User: The target is magnesium-dependent phosphatase 1.

Target sequence: MAPLPKLAVFDLDYTLWPFWVDTHVDPPFHKSSDGTVRDRRGQNIRLYPEVPEVLERLRSLGVPVAAASRTGEIEGANQLLELFDLVKYFGHREIYPGSKVAHFERLHHKTGVPFSQMVFFDDEERNIIDVGKLGVSCIHVQNGMNLQTLTQGLETFAKAQAGR

Starting minibinder: SEEERQERIRRQQAKYQRLARFLREMFLREQREAYGGPSPEAMALFEEFIERMQALVRDNPDLPNGEVQQRVHDLYDDFEARLRAL

Predicted complex (target, then binder):
Amino acid sequence: MAPLPKLAVFDLDYTLWPFWVDTHVDPPFHKSSDGTVRDRRGQNIRLYPEVPEVLERLRSLGVPVAAASRTGEIEGANQLLELFDLVKYFGHREIYPGSKVAHFERLHHKTGVPFSQMVFFDDEERNIIDVGKLGVSCIHVQNGMNLQTLTQGLETFAKAQAGR
Amino acid sequence: SEEERQERIRRQQAKYQRLARFLREMFLREQREAYGGPSPEAMALFEEFIERMQALVRDNPDLPNGEVQQRVHDLYDDFEARLRAL
Repeated sequence: MAPLPKLAVFDLDYTLWPFWVDTHVDPPFHKSSDGTVRDRRGQNIRLYPEVPEVLERLRSLGVPVAAASRTGEIEGANQLLELFDLVKYFGHREIYPGSKVAHFERLHHKTGVPFSQMVFFDDEERNIIDVGKLGVSCIHVQNGMNLQTLTQGLETFAKAQAGR
Repeated sequence: SEEERQERIRRQQAKYQRLARFLREMFLREQREAYGGPSPEAMALFEEFIERMQALVRDNPDLPNGEVQQRVHDLYDDFEARLRAL
């Protein structure tokens, strides 16, 4: 029986969606009559295709989920989570500027979950290094989240637990 | 057009004013919870950060948004590091 993390934490930009919410798009966003999510200029906004399945897999496994993002586009990021119907998956959303060390310290404080019981998915190496120093199992995401990356991340977490 | 440029500038300024309000509320809440309120030194650091962010946005109306964001991140990181050092 492979151990599961007590908390799975996700970056947003280039992890759940293939853009920087503070740069590449023009909030506010809305859902059009055809069901697509669009920005103020009409640009179609999409998640990486498997993201809902990744989050649902974690829910079915009983693994709580949080977001940790350094974006200053706080309202827009939260609006995207709402419009894509993802809010239900996130027990905590830490979305604001600063080192992600601070985001994780706040997650630890709010949840009581030790850093060694967390897994973290992020596309930026700096965040991986900084958060990894806390003892969090960090997975460098290269092509956005998908089920394969989730599976590999959970295996990496389980292996790290065995070496403790 | 100049009208479109001025509207973009207004939206950007309003965005950073909302960010400043959010960060102030967060800063004050955390200082209250940890210490019963900010020290004068902590408050001075926060106000310096806000002043620098507002000046950056005001003084660079044509800077690409991605570069403004990067510079704001750098300012916040400096503030955060100096706050932790108190």

Reply: Every structure and outcome here comes from computational prediction, not from experiment.

User: What does L23I+E80Q do?

Reply: It ranks far lower than the start, with no reliable placement on the target. In the starting binder, L23 only grazes target P97, while E80 lies against target G98 and S99 and hydrogen-bonds to the S99 backbone. Without a dependable structure, neither mutation can be singled out.

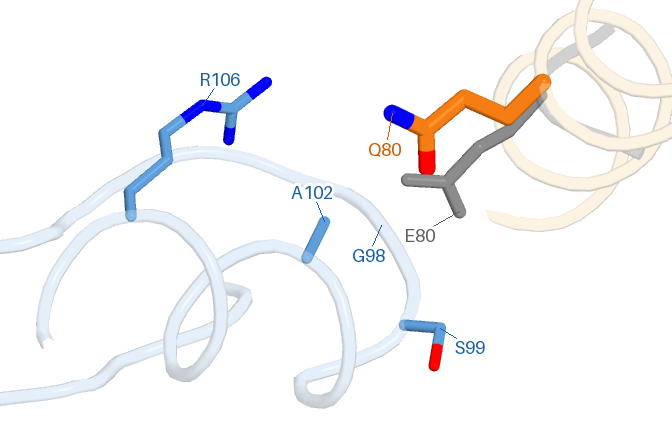
E80Q near target G98, S99, A102 and R106, with the old side chain gray, the new one orange and target residues blue. Throughout, dashed lines are the polar contacts of just the one model drawn; some don't hold up in repeat predictions, and the text doesn't count them.

User: And K15R+H73N+D77E?

Reply: This variant ranks far higher and becomes the current lead. On the binder's first helix, R15 keeps the salt bridge to target E73. On the third, H73 rested against target T71, whereas the smaller N73 hydrogen-bonds to the backbones of target R70 and G98 and touches P97. The longer E77 retains the bridge to target R70 and also reaches G98 and S99. Binder Q69 gains a bond to the target's G72 backbone, and binder E80 trades its S99 bond for a bridge to target R106. A closer polar fit to these loops plausibly helps, but the mutations share the credit.

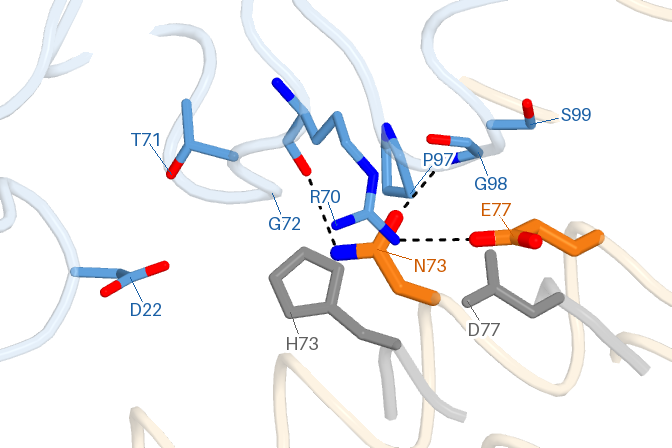
H73N and D77E beside target R70, T71, G72, P97, G98 and S99.

User: How does Y76E+E80Q compare?

Reply: It is computed to be strongly unfavorable. E76 still lies on target P97 and G98, but puts a charge where an aromatic ring was, probably a poor match for proline. Q80 gives up the bridge to target R106, and binder N73 loses its bond to the target's R70 backbone.

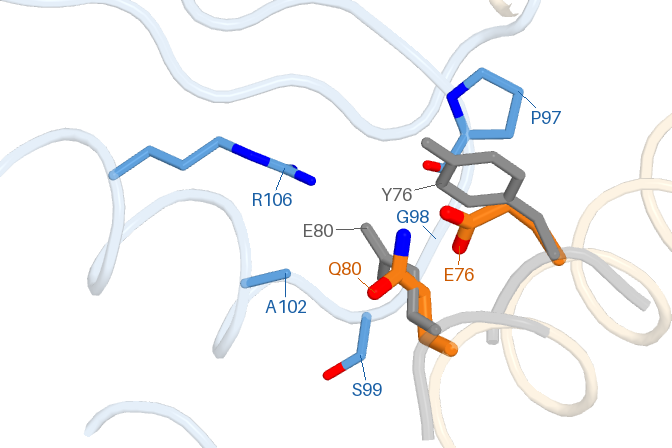
Y76E and E80Q with target P97, G98, S99 and R106.

User: What about R11Q+N73H?

Reply: The pair ranks far lower, and its position on the target is uncertain. It removes binder R11, which sat against target R40 despite their like charges, and the asparagine that bonded to the target's R70 and G98 backbones. Losing those bonds may matter, though the start docks with histidine there.

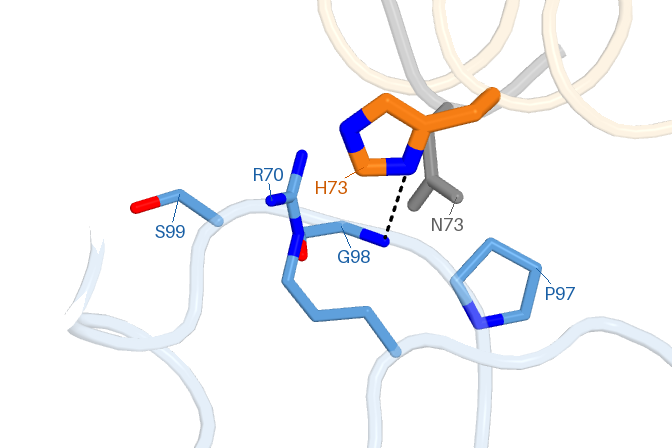
N73H next to target R70, P97, G98 and S99.

User: What happens with Y76M+E80Q?

Reply: It ranks higher and takes over as the current lead. M76 covers target P97 and G98, as tyrosine did. Q80 exchanges the bridge to target R106 for contact with G98 and a bond to the S99 backbone. Binder V72 now meets target P97, while binder F22 leaves target Y96. This variant differs from Y76E+E80Q only at position 76, so methionine clearly outperforms glutamate there, probably because a flexible, nonpolar chain suits proline.

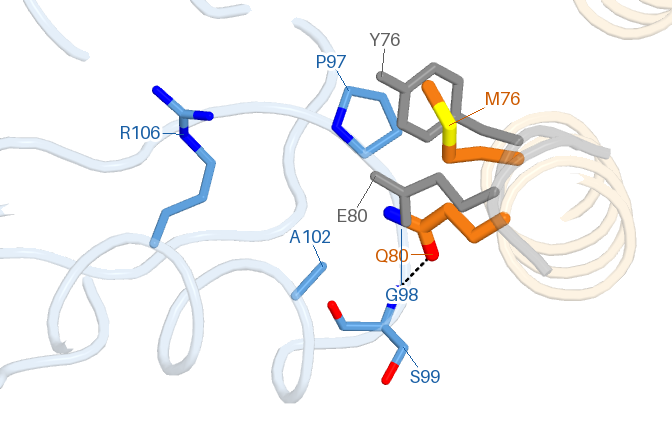
Y76M and E80Q with target P97, G98, S99 and R106.

User: How does R11K+F22W+E77R fare?

Reply: It ranks far below the current lead, with no trustworthy docking. In the lead, binder E77 bridges target R70 and R126, so arginine there would likely be repelled. The variant also enlarges the ring against target I74 and alters the residue beside target R40, so the cause may be shared.

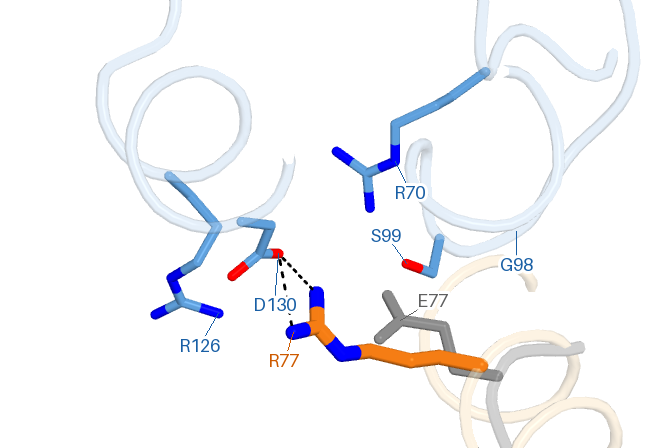
E77R among target R70, S99, R126 and D130.

User: And M26V+N65H?

Reply: The combination is computed to be very unfavorable. Binder M26 reached target Y96, but the shorter valine makes no lasting contact. N65 bonded to the target's D22 backbone, which histidine merely brushes. A new bridge from binder R11 to target D26 apparently cannot compensate.

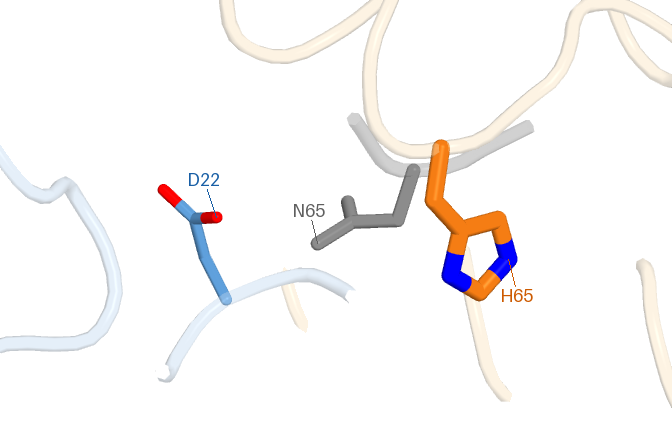
N65H beside target D22.

User: What comes of F22W+Q69H+E77W?

Reply: This one ranks much lower. W22 adds target Y96 to its contact with I74, and H69 hydrogen-bonds to target D22 but abandons G72. W77 touches target S99 and loses the bridges to R70 and R126. Binder N65 also loses its backbone bond, while binder R11 gains one to target P27. The extra aromatic bulk seems a poor exchange for the polar pairings.

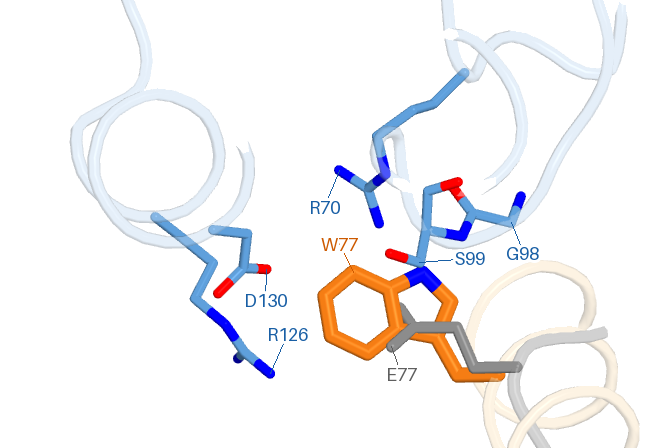
E77W near target R70, G98, S99 and R126.

User: What about R18T+N73D+E77K?

Reply: It ranks far lower, and no dependable complex emerges. Threonine cannot keep binder R18's salt bridge to target E75. Aspartate lacks the amide N73 can use to donate hydrogen bonds to the target's backbone, and K77 would face target R70 and R126 with a like charge. Any of these could contribute.

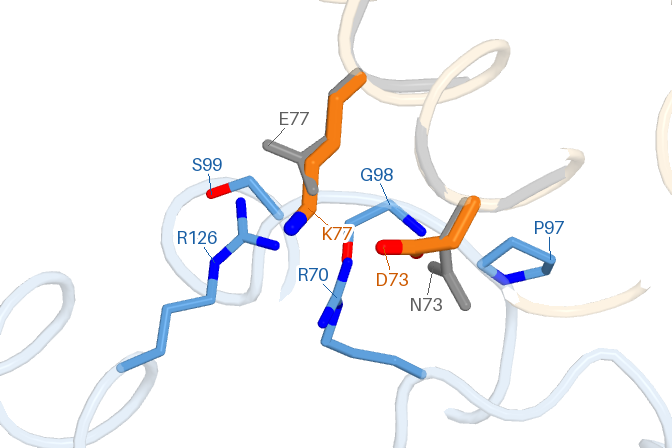
N73D and E77K overlaid on the earlier design's pose, near target R70, G98 and R126.

User: How about N65M+M76K?

Reply: The variant is computed to be highly unfavorable, leaving the binder's placement unresolved. Methionine has no amide to reproduce N65's bond to the target's D22 backbone. Lysine brings a charge to the spot over target P97 and G98, where glutamate also fared poorly.

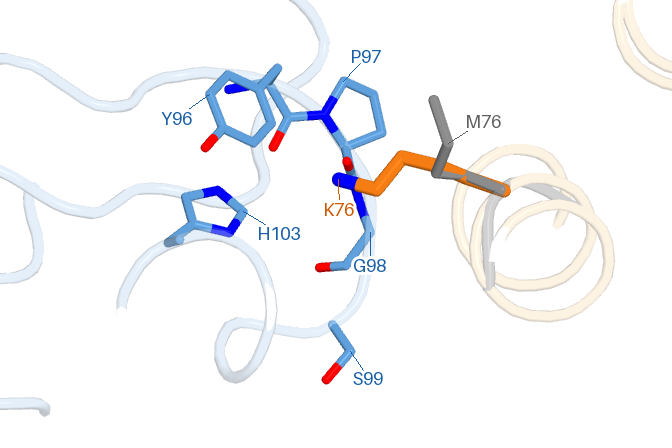
M76K overlaid on the earlier design's pose, near target Y96, P97, G98 and H103.

User: What does E7Q+L19A+F22Y do?

Reply: It ranks about level with the current lead, which stays. Binder position 7 has no stable contact either way. L19 lay against target G72, I74 and P97, and alanine keeps only faint contact, while Y22 touches target Y96 as well as I74. Binder R15 gains contacts with target D22 and G72, but binder N73 loses its bonds to target R70. Gains and losses may cancel.

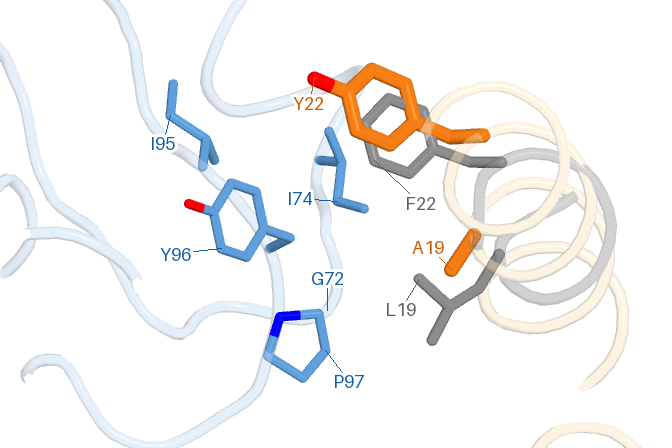
L19A and F22Y with target G72, I74, Y96 and P97.

User: And N65L+G66A+M76Y?

Reply: These together rank far lower. L65 rests on target T23 instead of bonding to the D22 backbone, and A66, like glycine, hardly meets the target. Y76 touches target P97 but not G98. Binder V72 leaves P97, and binder Q69 loses its bond to target G72. The third helix seems less well seated, despite new polar contacts from binder R11 and R15.

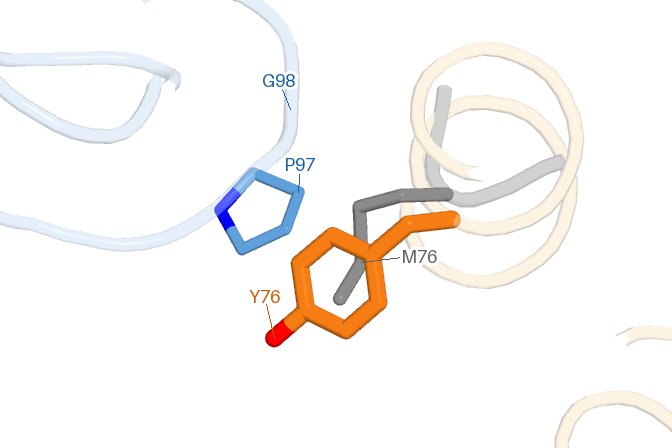
M76Y against target P97 and G98.

User: How does F22H+Q69G+R84K compare?

Reply: Its rank is essentially unchanged, so the current lead is kept. H22 still contacts target I74. G69 gives up the bond to target G72, K84 only skims target E105 where arginine formed a bridge, and binder N65 loses its bond to target D22. Binder G66 gains a backbone hydrogen bond with target T23. The contacts do not fully explain why so much loss is tolerated.

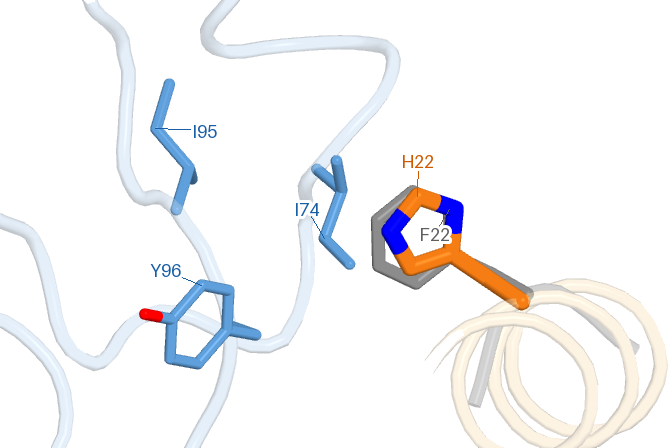
F22H beside target I74, I95 and Y96.

User: What happens with L19K+E77Q?

Reply: The ranking drops sharply, and the docking becomes unreliable. K19 would put a charge against nonpolar target I74 and P97, while neutral Q77 cannot form salt bridges with target R70 and R126. Either is a plausible cause.

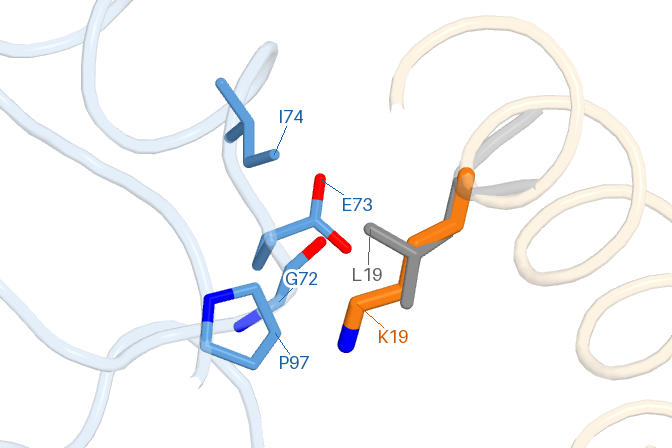
L19K overlaid on the earlier design's pose, near target G72, E73, I74 and P97.

User: What about E30D+G66A+E77N?

Reply: It ranks lower. The shorter D30 still bridges target R106 but no longer lies along it, and A66 makes only glancing contact. N77 stays on target G98 and S99 and bonds to the S99 backbone, a link binder Q80 loses. The bridges to target R70 and R126 vanish, and binder R29 comes near the like-charged R106. A poorer charge match is a reasonable explanation.

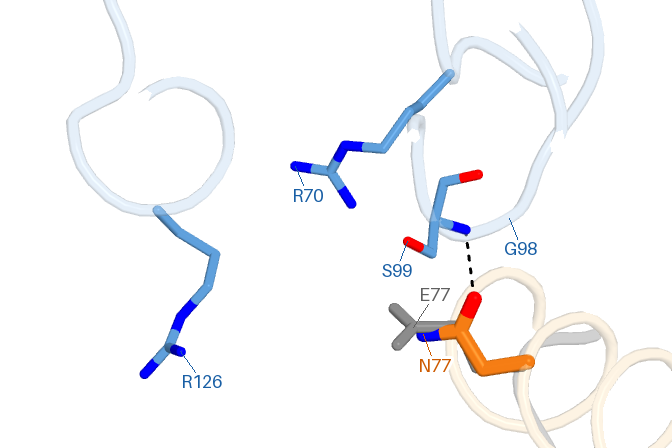
E77N with target R70, G98, S99 and R126.

User: How does L23M+E30Q+Q80L fare?

Reply: It is computed to be strongly unfavorable, with no settled binding position. Q30 removes the charge paired with target R106, and leucine's side chain cannot replace Q80's bond to the target's S99 backbone. Binder L23 only grazed target Y96 and P97, so contacts say little about its role.

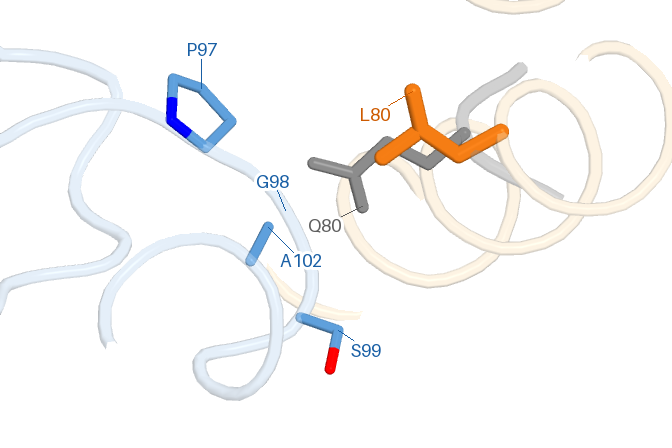
Q80L near target P97, G98, S99 and A102.

User: And L23H+N73L?

Reply: This variant ranks far lower and cannot be placed with confidence. Leucine is close to asparagine in size but cannot make its hydrogen bonds to target R70 and G98. Histidine at binder position 23 might also disturb the binder's own packing, though that is conjecture.

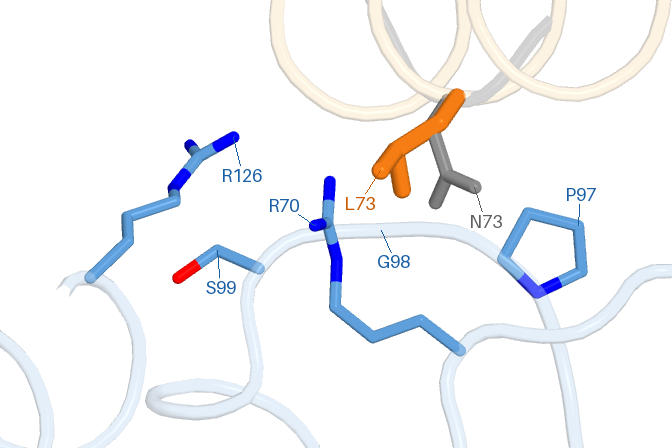
N73L overlaid on the earlier design's pose, near target R70, P97, G98 and S99.

User: Which design is best overall, and what does this target want?

Reply: The best carries K15R+H73N+D77E+Y76M+E80Q. It ranks far higher than the start, with a confidently predicted interface.

Final sequence: SEEERQERIRRQQARYQRLARFLREMFLREQREAYGGPSPEAMALFEEFIERMQALVRDNPDLPNGEVQQRVNDLMEDFQARLRAL

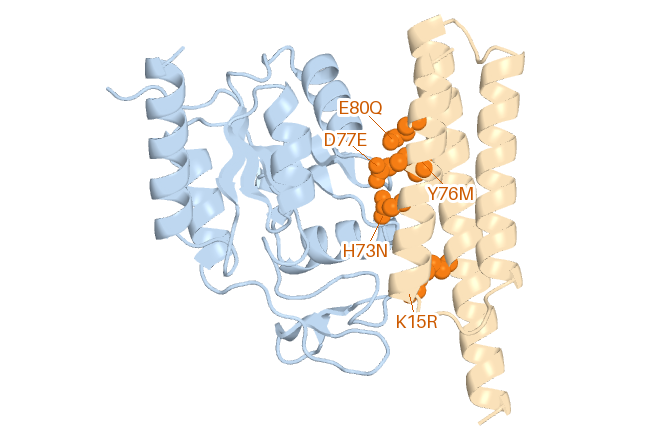
The whole final complex, with the target pale blue, the binder pale orange and side chains that differ from the start as orange spheres.

The predictions favor a third helix matched to the target's loops. Binder position 73 suits a small amide that bonds to target R70 and G98, and position 77 a glutamate facing target R70 and R126. Methionine at 76 covers target P97, while amides at 65 and 80 meet the backbones of target D22 and S99.

On the first helix, the favored design pairs R15 and R18 with target E73 and E75, and E30 with target R106, and lays M26 on target Y96. Binder positions 19, 22, 69 and 84 appear more forgiving.

The predictions argue against charge at binder positions 19 or 76, removing or reversing the charge at 77, and replacing the amides at 65, 73 or 80 with nonpolar groups. Every variant mutates several residues at once, so most of these preferences remain inferences.